# Varying a nanobody against Arabidopsis pyridoxal reductase

The target was chloroplastic pyridoxal reductase (PLR1) from Arabidopsis thaliana.

Target sequence: CSNNTSNITTFKPLKLPLFWPWQKVKMGPLSVSPMGFGTWAWGNQLLWGYQTSMDDQLQQAFELALENGINLFDTADSYGTGRLNGQSERLLGKFIKESQGLKGKQNEVVVATKFAAYPWRLTSGQFVNACRASLDRLQIDQLGIGQLHWSTASYAPLQELVLWDGLVQMYEKGLVRAVGVSNYGPQQLVKIHDYLKTRGVPLCSAQVQFSLLSMGKEQLEIKSICDELGIRLISYSPLGLGMLTGKYSSSKLPTGPRSLLFRQILPGLEPLLLALSEIAKKRGKTMPQVAINWCICKGTVPIPGIKSVRHVEDNLGALGWKLTNDEQLQLEYAAKESPKSMIQNIFQTR

Starting nanobody, numbered sequentially: QVQLVETGGGLVQPGGSLRLSCTASGFTFSNWAMHWVRQAPGKGLEWLSSITPSGGTTSYADSVKGRFTISRDNAKNTLYLQMNSLQPDDTAVYFCARETYIMAYSSWFDYWGQGTQVTVSS

Computed backbone of the complex, before any changes:
């Protein structure tokens, strides 16, 4: 890596990587890019306006991420609305299989998926079968990370133990390289970690809403527990569903069901949005790049969504630099001064 | 058991009006944001409108803004959609839906009604 900025204009024929190999992060046995991408929008007609005519652009966006060293892609067996249930996994599998840059190297992509805690998944064998169905939709033999999508502790605690045994079996059968959870609170996270450890299964990742809009006491406690136990935190919704982009205002709301949430929260975010804007301008970056970079600086792996080539291009600009400690504190102070924050996922436990 | 039941659909002439109702049971209705969604013949789902738990804030899709009004009566556990200036392309099945942050289902909504048919035809 060069430390001489006076030569930047003369390097037109060569492209420097967005991040160096030593900037990858450990997630159990896995080495992942410092940012991944989420595929929630793939097949989501209601919230994200998915249509099959968008598939070519989504594939191009996927290829752009790969070309820039991204190897972590997060999906779920529940992604896709209505008859498109499972469509996110099908699209990801198709793009991996069709990628010329991955020919012979498909195993280098870390596919993370999530298995819904549906009420009909009542045996560990049924949970293992959910994993096999995901592998079939993805057209791969092994997942990088298999994740329980949420805890059933608050409403069906006996089911949860069955699902934990399912995770153990997925790992023992070699269906997944690593095991994780999503939407686990501090107490439940310690419990599953200890449960898996006594059965020889490391808990490698925890995925929660974590951002400048979701960094309250409980989220910080989850981060602290992850640090203590060697669990990598994956940050979902690092841009607050678009609230941290600077694209919207009280007079310019997103279309669709997000608009109600934006009307309630966005007017209270002026201190944070101003701080993001000031730092972005000073650093020659965009507000999304600053917000995502903050997540990286906190030691988490953010997974912003893939919706278009342009969104991926912008999000990739979050790599290759770091906010100073003072800039991080400025953002955190502005977030605390903002009277509104993101509502936490209803399934996140204590 | 959570239930949402839509009523008030029917046949109406272009330019006419209808008022849809959605009666909720099995949960504390006043704690939940609610939405109206429609599906025209052969088309995907289209979000129309949202209202906060208290009824204090609303939001509308561009296609219906100015013509449709969402409201709620928390004492009666009922959600409403007043539809004015109806056109043939408003012909659809109309659903009420309860908002949730359960991202696991790839939707913003966890419970839906059966829907009520609205047909706008001369």

All structures and outcomes below were predicted computationally, and none was measured.

## CDR2 position 50 and CDR3 position 104

The first trial changed the binder's serine 50, which lay against target Leu260, to asparagine. The predicted effect on binding was a wash. Asn50 kept that contact and hydrogen-bonded to target Ser259, perhaps just offsetting the cost of fitting a larger side chain. The starting design remained the running best.

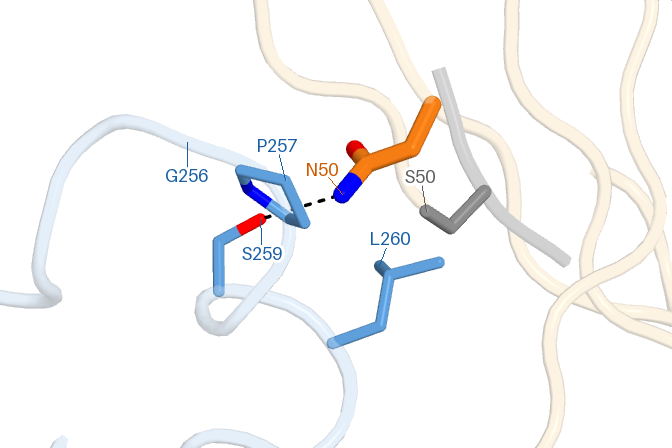
Serine 50 (gray) to asparagine (orange), with target Ser259 and Leu260 in blue. These views use one predicted model apiece and draw its polar contacts as dashes; a bond that most other predictions lack is treated as absent in the text.

Next, alanine 104, which grazed target His149, was changed to histidine. With this change, the binder was predicted to grip about as well as before, and alanine stayed. His104 met target Trp40, Tyr79 and Tyr236 and hydrogen-bonded to Tyr79, His149 and Ser237. Losses elsewhere, including binder His35's contact with target Pro257, may have cancelled these gains.

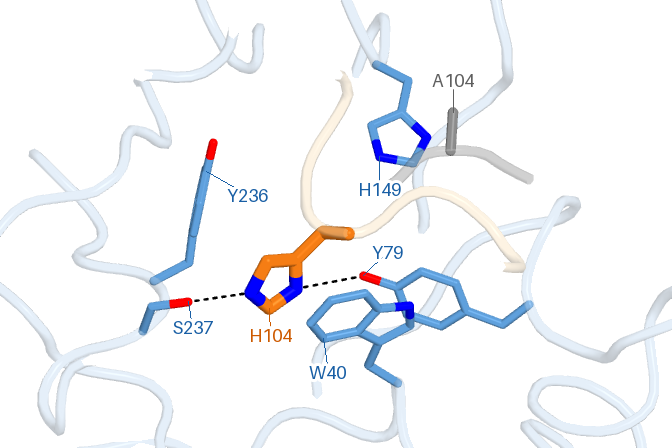
Alanine 104 to histidine, with target Trp40, Tyr79, His149 and Tyr236.

The third trial changed serine 50, beside target Leu260, to tryptophan. When this entered the running best, predicted binding declined sharply, and the change was dropped. No reliable complex emerged, possibly because the large indole ring had no room.

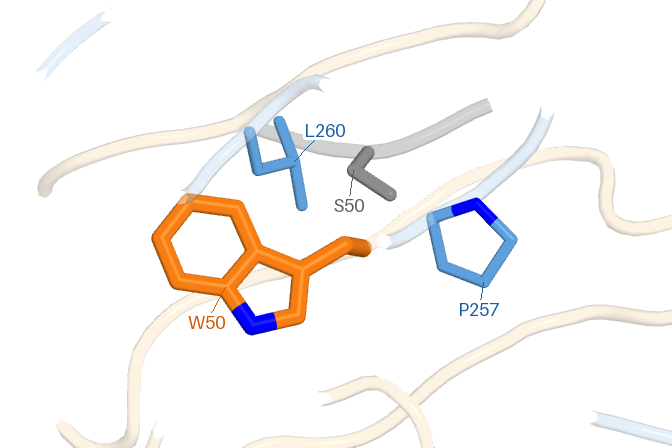
Serine 50 to tryptophan, with target Pro257 and Leu260.

Changing serine 50 to glycine removed the side chain that touched target Leu260. The prediction was a large improvement. Gly50 only brushed Leu260, which now met binder His35 and left binder Thr57. Clearing space probably let the target's helix settle more snugly against the nanobody. This became the running best.

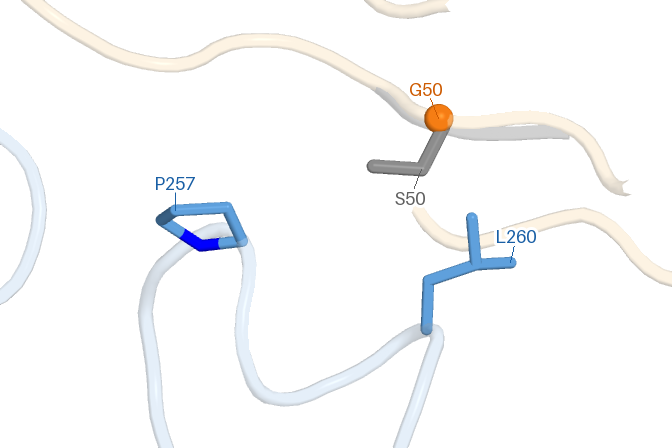
Serine 50 to glycine, with target Pro257 and Leu260.

## Framework position 47 and the CDR2 and CDR3 loops

The fifth trial combined tryptophan 47 to glutamine, methionine 103 to isoleucine and serine 107 to asparagine. Trp47 had covered target Gly256 and Pro257, Met103 had touched target Ile346 and Phe347, and Ser107 had skimmed target Trp40. With these changes, the binder was expected to grip far worse, and none was kept. Its placement was uncertain. Aromatic rings stack well on proline, making the loss of Trp47 a plausible, though unisolated, cause.

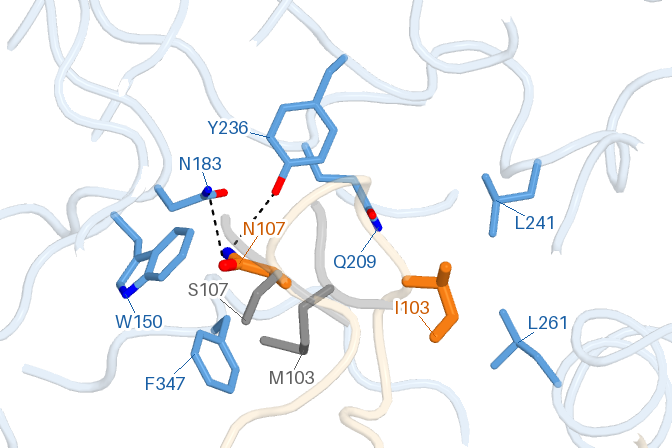
Methionine 103 to isoleucine and serine 107 to asparagine, with target Trp150, Tyr236 and Phe347.

Glycine 50 to phenylalanine was then paired with threonine 52 to tryptophan. Gly50 had just reached target Leu260, while Thr52 had rested on Leu260 and Gln264. When the pair was introduced, computed binding fell steeply, with no dependable binding geometry, and both were discarded. Either ring could have crowded the target's helix.

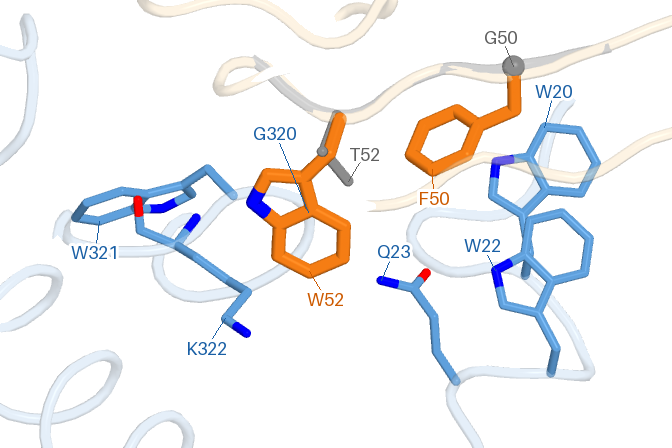
Glycine 50 to phenylalanine and threonine 52 to tryptophan, with target Trp20, Trp22 and Trp321.

The seventh trial changed tryptophan 47 to aspartate, methionine 103 to valine and tryptophan 108 to valine. Trp47 and Met103 had the partners described above, and Trp108 had nestled among target Leu47, Leu241, Pro257, Arg258 and Leu261. The predicted result was a severe impairment, so the running best stood. No trustworthy contacts could be read, but stripping so much nonpolar surface from a largely hydrophobic patch was a likely cause.

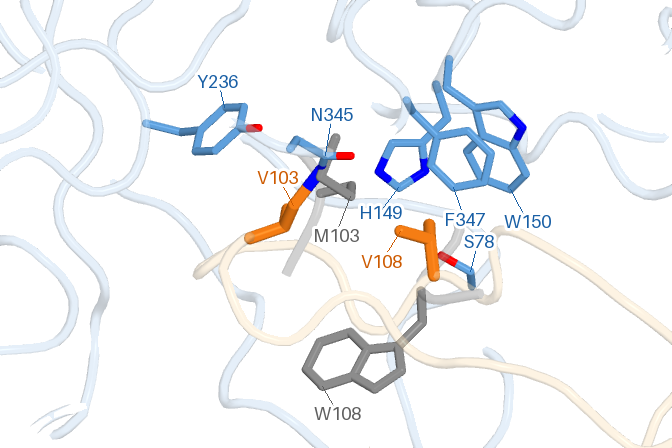
Tryptophan 108 and methionine 103 to valine, with target His149, Trp150 and Phe347.

The next trial changed methionine 103 to tryptophan, alanine 104 to glycine and serine 107 to aspartate. Met103 had leaned on target Ile346 and Phe347, and Ser107 had grazed target Trp40. Ala104 had touched target Tyr236 and bonded through its backbone to His149. With these changes, the binder was predicted to grip better, and all three were carried forward.

Trp103 lay against target Leu241, Met342 and Ile343, with a backbone hydrogen bond to Asn345, while Gly104 kept the His149 bond. Asp107 hydrogen-bonded to target Thr81 and the backbone of Gln45, Leu46 and Leu47. A larger ring may have filled nonpolar space, and carboxylates suit backbone amide groups, but the credit could not be divided.

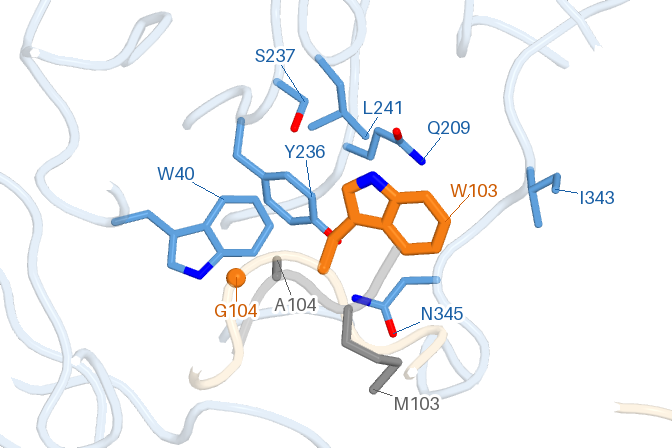
Methionine 103 to tryptophan and alanine 104 to glycine, with target Tyr236, Leu241, Ile343 and Asn345.

The ninth trial joined tryptophan 47 to glycine with isoleucine 102 to serine. Trp47 had sat over target Gly256 and Pro257, and Ile102 against target Phe347. When both entered the running best, modelled binding declined greatly, and the variant was set aside. It found no convincing position on the target, perhaps because nonpolar contact was lost.

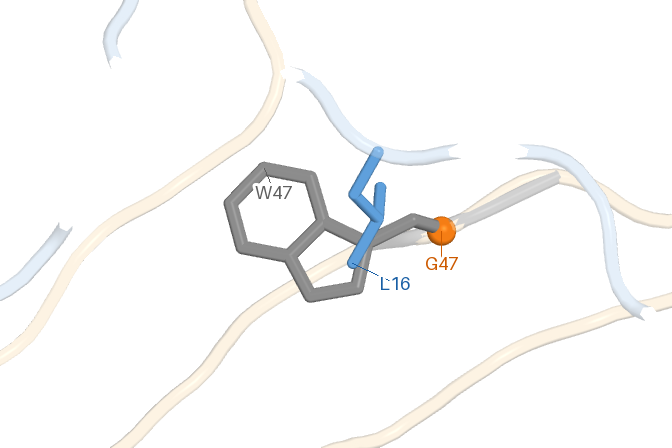
Tryptophan 47 to glycine, with target Leu16.

Tryptophan 47 to glutamine was then combined with tryptophan 103 to methionine, replacing the rings that met target Pro257 and Ile343, respectively, among other residues. The prediction was a major impairment, without a reliable complex, and both tryptophans stayed. Because earlier designs had accommodated Met103, suspicion fell mainly on position 47.

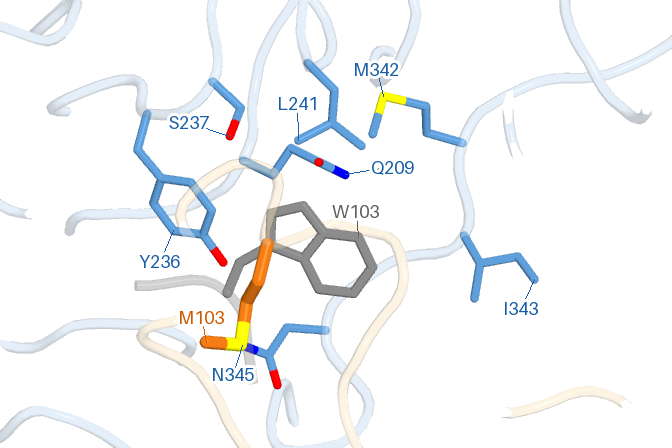
Tryptophan 103 to methionine, with target Leu241, Met342 and Ile343.

## CDR3 positions 102, 106 and 107, and the CDR2 face

The eleventh trial changed isoleucine 102 to serine and serine 106 to lysine. Ile102 had touched target Phe347, and Ser106's backbone had hydrogen-bonded to target Trp40 and Asn44. With this pair, the binder was expected to grip better, and it became the running best. Ser102 still met Phe347. Lys106 kept the Asn44 bond, lay along target Ser78 and hydrogen-bonded to Asn85. Lysine's long reach may have helped, although neither change was tried alone. The tolerance of Ser102 here also pointed to Trp47 as the ninth trial's costly loss.

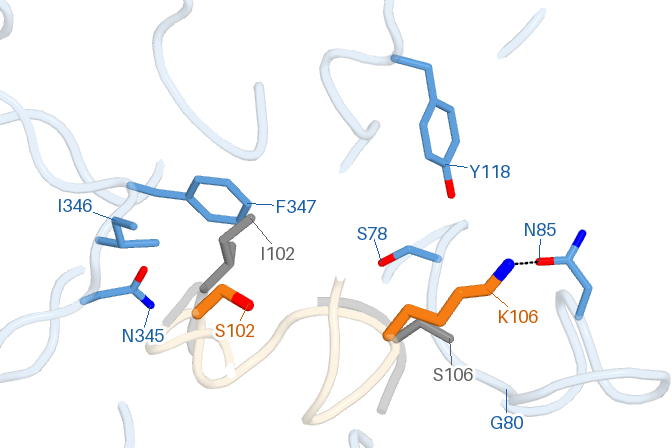
Serine 106 to lysine and isoleucine 102 to serine, with target Ser78, Asn85 and Phe347.

Threonine 52, resting on target Leu260 and Gln264, was next changed to isoleucine. When this was introduced, predicted binding held steady, and threonine was retained. Ile52 touched the same residues, suggesting that a compact, branched shape mattered more than the hydroxyl.

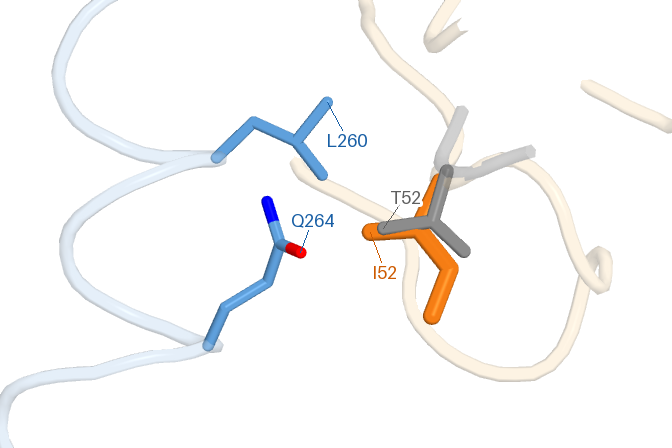
Threonine 52 to isoleucine, with target Leu260 and Gln264.

Another trial changed aspartate 107 to valine. In the running best, Asp107 touched target Thr81 but no longer showed its earlier hydrogen bonds. The computed effect was a large impairment, so aspartate stayed. Val107 made no consistent contact, and backbone hydrogen bonds vanished between binder Tyr101 and target Ile346 and between binder Trp103 and target Asn345. Although other contacts formed, this suggested that aspartate had helped position the whole loop.

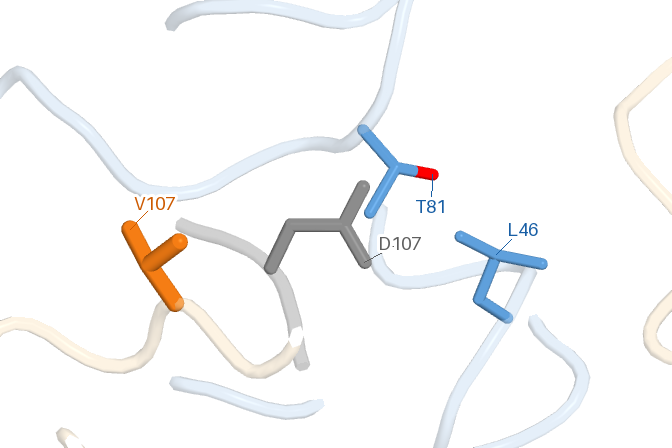
Aspartate 107 to valine, with target Leu46 and Thr81.

Glycine 50, in faint contact with target Leu260, was then changed to lysine. With lysine there, the binder was predicted to grip far worse, and glycine was kept. No credible complex formed, consistent with a tight space unsuited to a long, charged side chain.

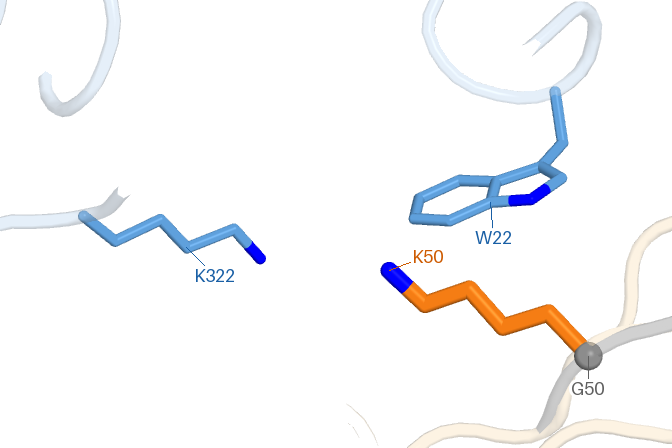
Glycine 50 to lysine, with target Trp22 and Lys322.

## The whole interface

The best design came from the eleventh trial and differed from the start by Gly50, Ser102, Trp103, Gly104, Lys106 and Asp107. Its interface was confidently modelled, and its predicted binding was far better than the starting nanobody's.

Final sequence: QVQLVETGGGLVQPGGSLRLSCTASGFTFSNWAMHWVRQAPGKGLEWLSGITPSGGTTSYADSVKGRFTISRDNAKNTLYLQMNSLQPDDTAVYFCARETYSWGYKDWFDYWGQGTQVTVSS

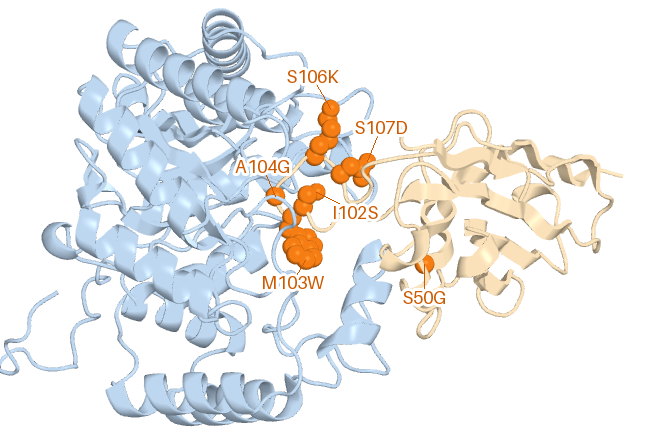
The final complex, with the target pale blue, the binder pale orange and the changed side chains as orange spheres.

The predictions favored aromatic cover for the target's nonpolar surface around Leu46, Pro257 and Leu261, supplied by binder Trp47, Trp108, Phe109 and Trp112. Beside target Leu260, they preferred glycine at binder position 50 and accepted threonine or isoleucine at 52. In CDR3, they favored aspartate over valine at 107, the combination of a large ring at 103 with Gly104 and Asp107, and the long, polar Lys106 together with Ser102.

They disfavored bulky residues at position 50 and every variant lacking Trp47, although that residue was never changed alone. Extra contacts did not ensure better predicted binding, and the clearest gain came from removing a side chain.